Client: How does an antibody grip a site crowded with charges of both signs, with only a few nonpolar side chains among them? My target is small ribosomal subunit protein eS24 from Methanomicrobia, and my binder is an antibody Fv.

Target sequence: MEIEITEERENRLLGRKEVFFRLCHQEEREKNSPSRPQARDALIKKLRCDPNLLVIDRMRTEFGKRETVGYAKIYESEDRLREIEREHIIKRNFGQGGEEEKGE

Starting design: VH: QVQLVQSGAEVKKPGASVKVSCKASGYTFTKYNMHWVRQAPGQGLEWMGRIFPGSGAAKYAPRLQDRVTMTRDTSTSTVYMELSSLRSEDTAVYYCARASLYFPNQLEYWGQGTTVTVSS VL: DVVMTQSPLSLPVTLGQPASISCKSSQSFGVSYADLFINWFQQRPGQSPRRLIYEASERDSGVPDRFSGSGSGTDFTLKISRVEAEDVGVYYCMQGLQFPPTFGQGTRLEIK

A model of the two together, with the target as the first chain:
């Protein structure tokens, strides 16, 4: 699974980086769309960032291309993240186990 | 240039408290975590805790959480570490260290150290 | 707490020869990116610690290229290709991934 960062923006007002990415999952062994934990792992490695500061806002698989496109945010601190980020995004990224919303 | 300048050496008796300061300059004070690390004579490094100056939120090493308090003053760009109920085992050099941006636990820059001696 | 175990604890080296210091974590971090949170510090006699390596293998600014870091999983290594007199001191690894952050015991490097 290969990851490409398509755009990065600094949001100084909110104290975060805003990142747009693409995951290519055309390997023979990977038939399914990447899970959110798999995407987080790949992003953390690619972006070289702290896992406690990264949230994936959204991602979706592009039909017919075996690619997933997404939007992620890297906050300057855990405090800024919990102050600004929406509760359901926090739950999806830092919640327990297989979240009920993983499958959409 | 990042600079971390700590307060001077202190001599304390057992049971007292000590408050060490670390004045930061050369960067945006509120955006970087500040850590405290101590080193007893001839010993290794011991992590004590960190504070995020933007909010004042702190996290402490479990072994010290009952005795350590970290605060900051954003108007003077200064962090403080206070250790109470001092024992002879608390004799050490106390360092402040600033984290990297977006990496709260990468200790990038260190202060010069503050020697605290606890003796009767 | 994650224990970081360094070896050797004492490392006498002949000037100009290589040196190698091992750092092992007491447990798996359970993720593929643990190396991002491994740091190495140098403390020369009478001085504050100085960061040498961050993210297991990235040299900090101003660090000579004779210093290199490597490793993944639970096993990490700091190497000095040719030891110089100014390299005398104590070297510490640190993990910053699992709370609380923890240091290795230190490795004292001495010129023989």

Consultant: Charged groups are comfortable in water, so a binder that covers them generally has to offer suitable partners while also fitting the surface. Every structure and outcome I describe is a computed prediction, and none comes from an assay. H: marks the binder's heavy chain and L: its light chain, while target residues have no prefix. Numbering runs sequentially along each chain and follows no antibody scheme.

Client: What happens with K to R at position H:31, in CDR-H1?

Consultant: Computed binding goes up, and this variant becomes the best design so far. The lysine forms a salt bridge with E76. The arginine bridges both E76 and E10 and rests against E76 and R12. Its broad guanidinium group probably gains enough from serving both acids to outweigh the nearby positive charge of R12.

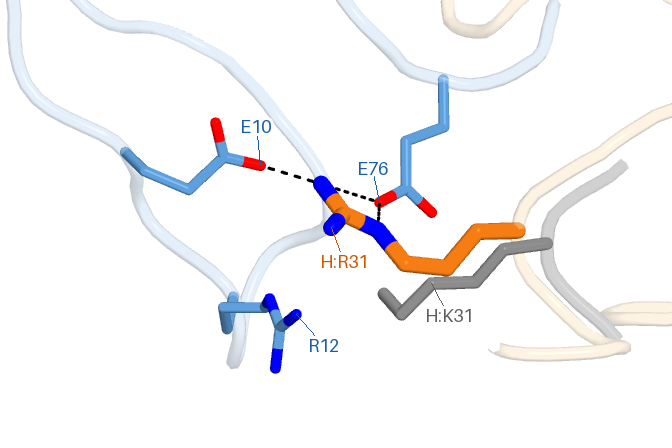
K to R at position H:31, with the old side chain in gray, the new one in orange, and target residues E10, R12 and E76 in blue. The close-ups each come from a single predicted structure, whose polar contacts are dashed; the text follows the consensus of the predictions, so the two can differ.

Client: With that arginine in place, what about D to W at position L:35, in CDR-L1?

Consultant: Computed binding stays about level, so the change is not kept. The aspartate has no consistent target partner here, whereas the tryptophan lies against R48. An added contact does not necessarily bring a benefit.

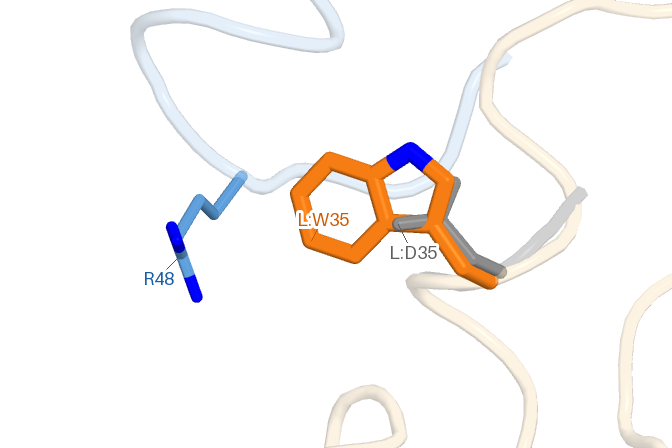
D to W at position L:35, shown with target residue R48.

Client: And Y to D at position H:102, in CDR-H3?

Consultant: Computed binding drops sharply. The tyrosine hydrogen-bonds to E10 and nestles against K17, I74, Y75 and E76. The aspartate variant cannot be placed reliably on the target, so its contacts are unknown. Presumably a short acid fills little of the ring's space and is unwelcome near E10 and E76.

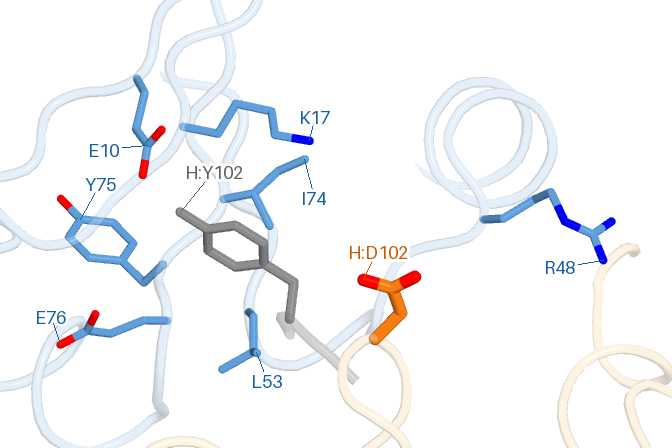
Y to D at position H:102, with target residues including E10, K17, I74, Y75 and E76.

Client: How does Y to W at position L:33, in CDR-L1, fare?

Consultant: It lowers computed binding. The tyrosine touches I44 and P51. Tryptophan keeps those contacts, reaches K45 and hydrogen-bonds to D41, while elsewhere H:K59 loses touch with E104. The contacts do not readily explain the decline, and tyrosine stays.

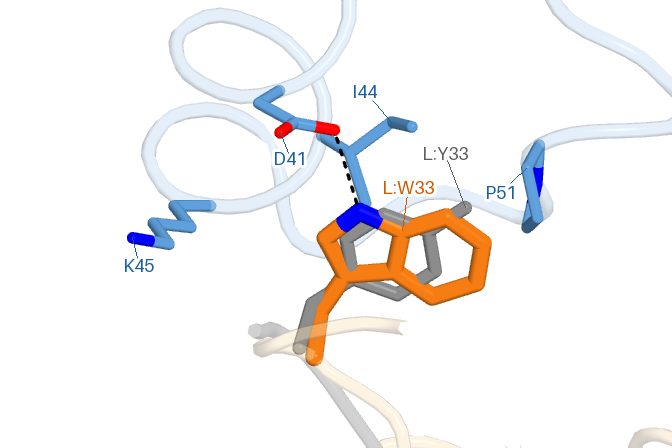
Y to W at position L:33, beside target residues D41, I44, K45 and P51.

Client: Next door, what does S to Y at position L:32 do?

Consultant: Computed binding rises, and the tyrosine joins H:R31 in the best design so far. Serine only grazes D41 and K45, but tyrosine lies against both and hydrogen-bonds to the backbone of D41. Elsewhere, L:D35 gains a salt bridge with K45, H:Y102 gains a backbone-to-backbone hydrogen bond with D50, and H:K59 loses its contact with E104. The benefit may come from the ring covering this helix, from the wider adjustments, or from both.

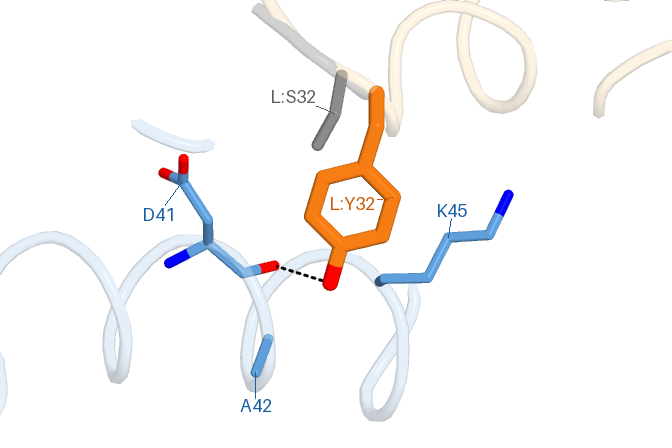
S to Y at position L:32, with target residues D41, A42 and K45.

Client: On that design, what about R to T at position H:31?

Consultant: Computed binding goes down a long way. No trustworthy pose emerges, but threonine is short and neutral, so the likely cost is the arginine's salt bridges with E10 and E76.

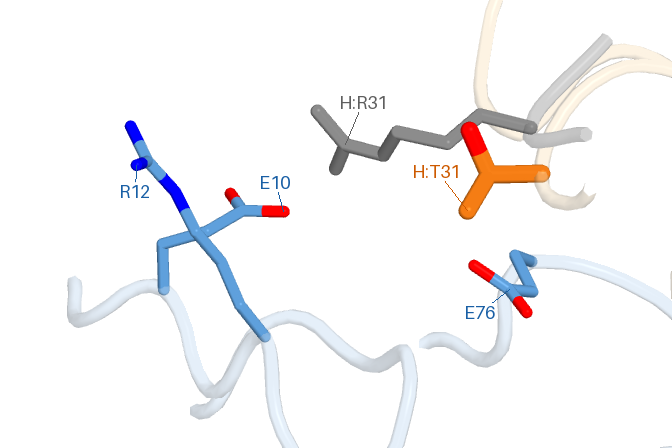
R to T at position H:31, near target residues E10, R12 and E76.

Client: What does D to W at position L:35 give now that L:Y32 is present?

Consultant: A large fall in computed binding. In this design the aspartate pairs with K45, and the tryptophan variant has no dependable placement. The same change is neutral when the aspartate lacks a partner, which suggests that its cost depends on how the surrounding loop sits.

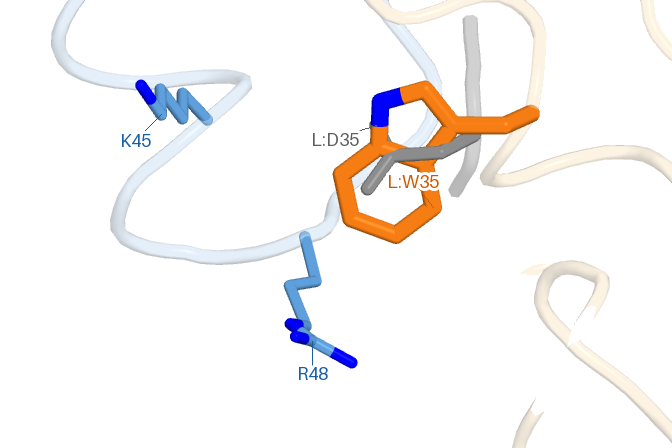
D to W at position L:35, with target residues K45 and R48.

Client: And R to S at position H:31?

Consultant: Computed binding falls steeply. Serine manages a hydrogen bond to E76, but the salt bridges with E10 and E76 are gone. Elsewhere, L:Y32 gains a hydrogen bond to the backbone of A42, and L:L97 comes away from P51. A neutral hydroxyl appears to be a poor substitute for a positive charge between these acids.

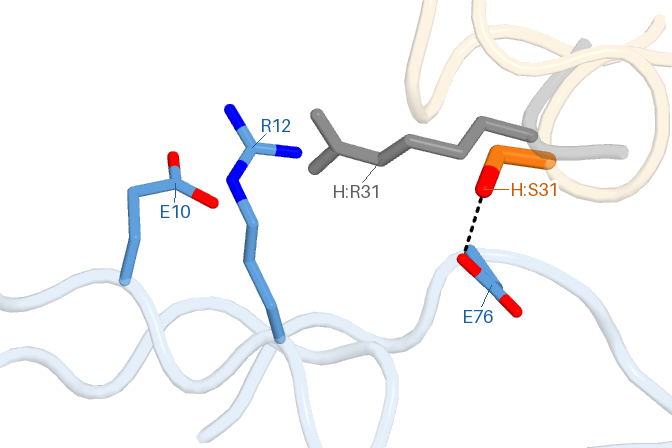
R to S at position H:31, alongside target residues E10, R12 and E76.

Client: What comes of Y to N at position H:102?

Consultant: Much lower computed binding. The tyrosine's hydrogen bond to E10 and its broad packing have no counterpart I can describe, because the new pose is uncertain. Asparagine is neutral, so charge repulsion alone cannot account for both this result and the aspartate one. Loss of the large phenolic side chain fits both.

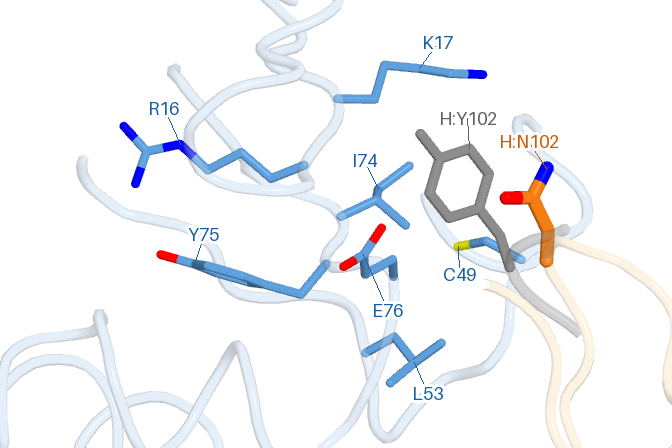
Y to N at position H:102, with target residues including K17, I74, Y75 and E76.

Client: How about R to G at position H:31?

Consultant: Computed binding is far lower, and the complex is not predicted with confidence. Glycine has no side chain to offer E10 or E76, and it may also loosen the loop.

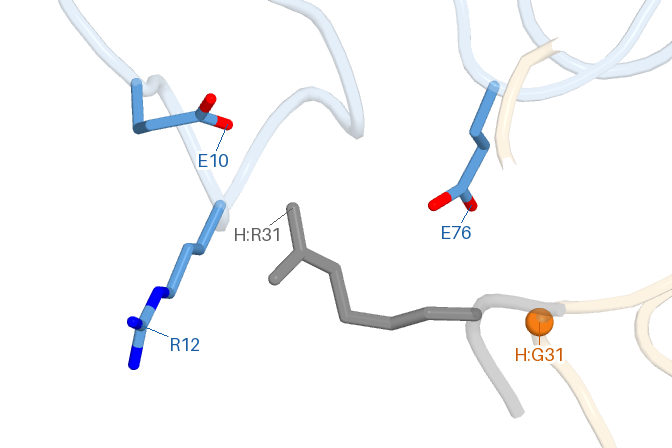
R to G at position H:31, with target residues E10, R12 and E76.

Client: And R to W at position H:31?

Consultant: That also sends computed binding far down, with no reliable pose to inspect. Tryptophan is large but cannot form the arginine's salt bridges. Taken with the other variants here, this points to a need for positive charge with reach, which bulk alone does not supply.

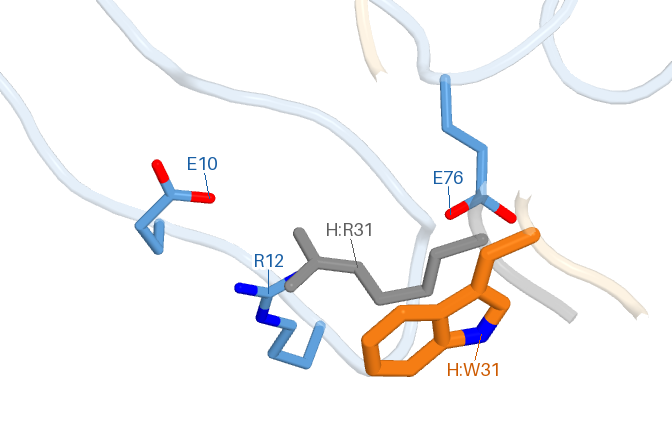
R to W at position H:31, shown with target residues E10, R12 and E76.

Client: What is the effect of Y to F at position L:33?

Consultant: Computed binding drops heavily. Both rings sit against D41, I44, K45 and P51, so the contacts do not explain it. The only chemical difference is the hydroxyl, which seems to matter even though it shows no hydrogen bond to the target.

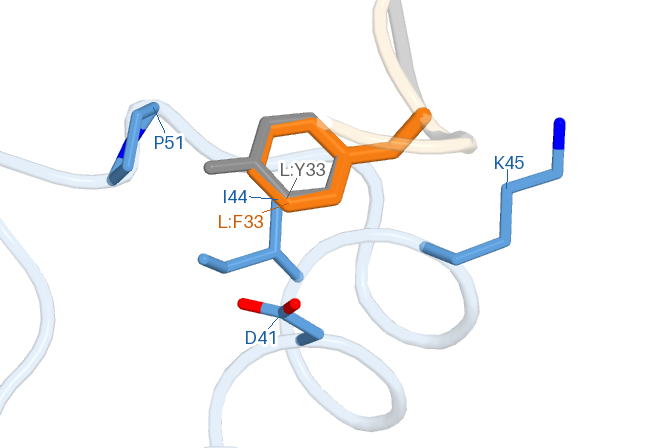
Y to F at position L:33, with target residues D41, I44, K45 and P51.

Client: In CDR-L2, what about E to Q at position L:55?

Consultant: Computed binding goes down. Glutamate forms a salt bridge with R48, while glutamine stays against that residue through side-chain and backbone hydrogen bonds. Elsewhere, H:F52 gains contact with D79, H:L101 with E76 and H:F103 with D50, but H:Y102 loses its backbone bond to D50 and L:L97 leaves P51. The new interactions apparently do not repay the loss of the charge pair and those contacts.

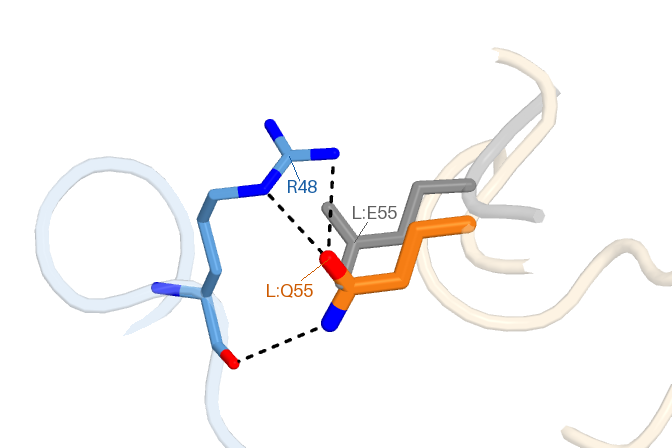
E to Q at position L:55, beside target residue R48.

Client: What does F to E at position H:103, in CDR-H3, do?

Consultant: It brings computed binding down. Phenylalanine leans on R48 and C49. Glutamate touches only R48 and forms no salt bridge with it, so it may be giving up water without gaining a proper partner.

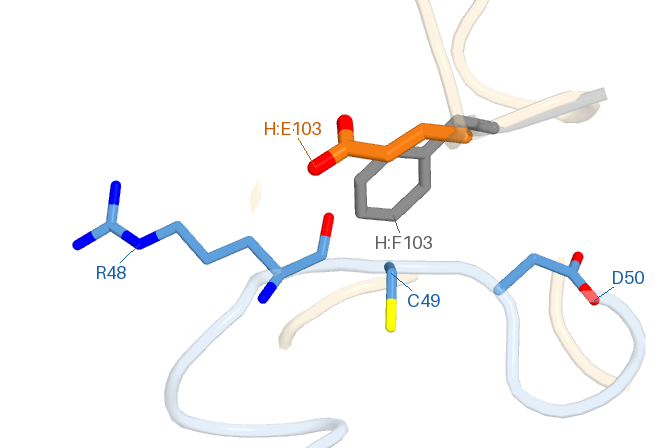
F to E at position H:103, near target residues R48, C49 and D50.

Client: And F to M at position H:103?

Consultant: Computed binding goes up, so the best design so far now carries H:M103 along with H:R31 and L:Y32. Methionine keeps the contact with C49 and gives up the one with R48, so the contacts alone do not explain the gain. A flexible, nonpolar side chain may fit beside C49 better than either a rigid ring or an acid.

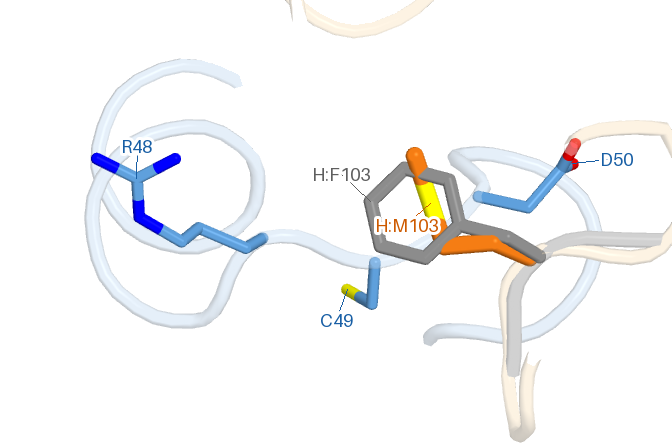
F to M at position H:103, with target residues R48, C49 and D50.

Client: With the methionine present, how does D to W at position L:35 fare?

Consultant: Computed binding declines. Tryptophan rests on K45 in place of the aspartate's salt bridge. Meanwhile L:Y32 loses contact with K45, and L:Y33 with both K45 and P51. The bulky ring plausibly disturbs its neighbors as well as removing a charge pair.

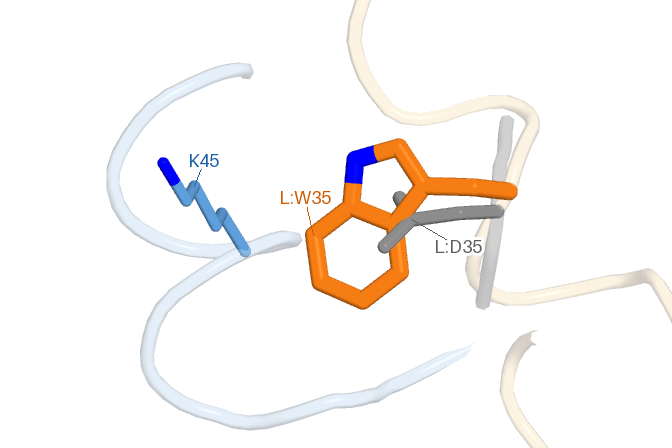
D to W at position L:35, beside target residue K45.

Client: What about Y to S at position H:102?

Consultant: There is a large drop in computed binding. Serine merely brushes R48, C49 and D50, without the tyrosine's hydrogen bonds or its packing on K17 and I74 through E76. Although H:M103 picks up R48, H:R31 loses its hold on E76 and L:E58 its salt bridge with R48. The tyrosine therefore seems to help position other parts of the interface too.

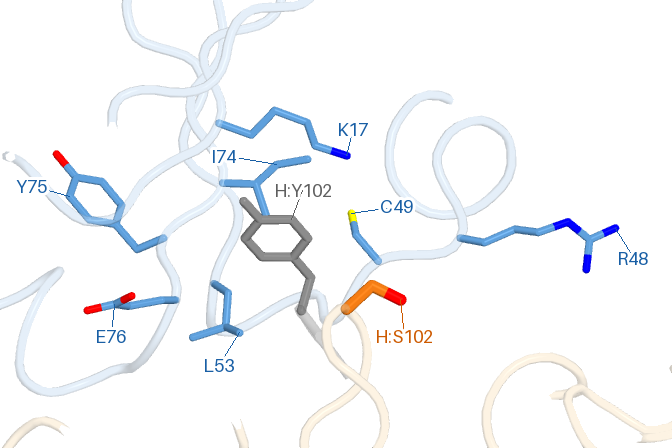
Y to S at position H:102, with target residues including K17, R48, C49, I74, Y75 and E76.

Client: And Y to S at position L:32, which restores the starting residue?

Consultant: Computed binding is essentially unchanged, and the tyrosine is retained. Serine hydrogen-bonds to K45, replacing the ring's contacts with D41 and K45. H:M103 gains contact with R48, while L:D35 loses its salt bridge with K45. The tyrosine's earlier advantage thus appears to depend on context, and that salt bridge is not always needed.

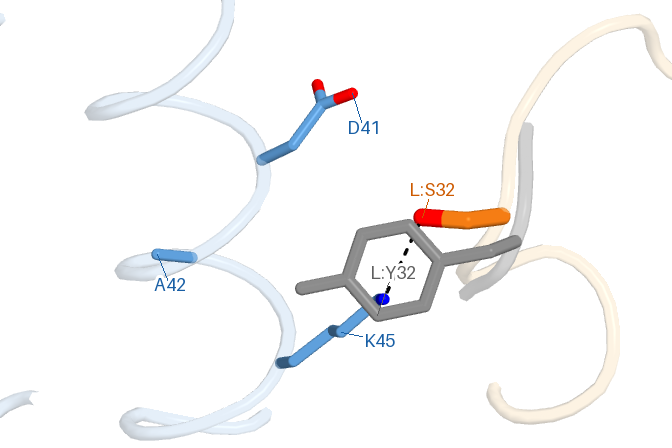
Y to S at position L:32, near target residues D41, A42 and K45.

Client: Which design comes out best overall?

Consultant: The one combining K to R at position H:31, S to Y at position L:32 and F to M at position H:103. Its computed binding is far above that of the starting design, and its interface is predicted with confidence.

Final design: VH: QVQLVQSGAEVKKPGASVKVSCKASGYTFTRYNMHWVRQAPGQGLEWMGRIFPGSGAAKYAPRLQDRVTMTRDTSTSTVYMELSSLRSEDTAVYYCARASLYMPNQLEYWGQGTTVTVSS VL: DVVMTQSPLSLPVTLGQPASISCKSSQSFGVYYADLFINWFQQRPGQSPRRLIYEASERDSGVPDRFSGSGSGTDFTLKISRVEAEDVGVYYCMQGLQFPPTFGQGTRLEIK

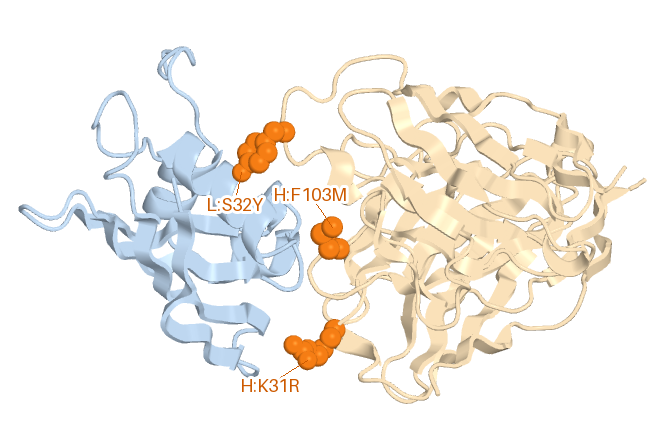
The whole final complex, with the target in pale blue, the binder in pale orange, and side chains that differ from the start as orange spheres.

Client: So what does this target want from a binder?

Consultant: The predictions favor tyrosines at key packing sites, with matched charges around them. H:102 calls for tyrosine, bonding to E10 and covering K17 and I74 through E76. L:33 also calls for tyrosine, against D41, I44, K45 and P51. Arginine is favored at H:31, where it spans E10 and E76, and an acid at L:55, facing R48. At H:103, flexible, nonpolar methionine does best beside C49. Aspartate is the safer choice at L:35, while L:32 accepts tyrosine or serine once H:M103 is present.

The modelled interface also pairs H:K59 with E78 and L:E58 with R48, and sets H:P104, L:F37 and L:L97 against the stretch from D50 to L53, though no variant tests those positions.

The predictions argue against neutral residues at H:31, small polar ones at H:102, phenylalanine or tryptophan at L:33, glutamine at L:55, glutamate at H:103 and tryptophan at L:35. They also favor judging each change in its current surroundings, since extra contacts do not reliably raise computed binding.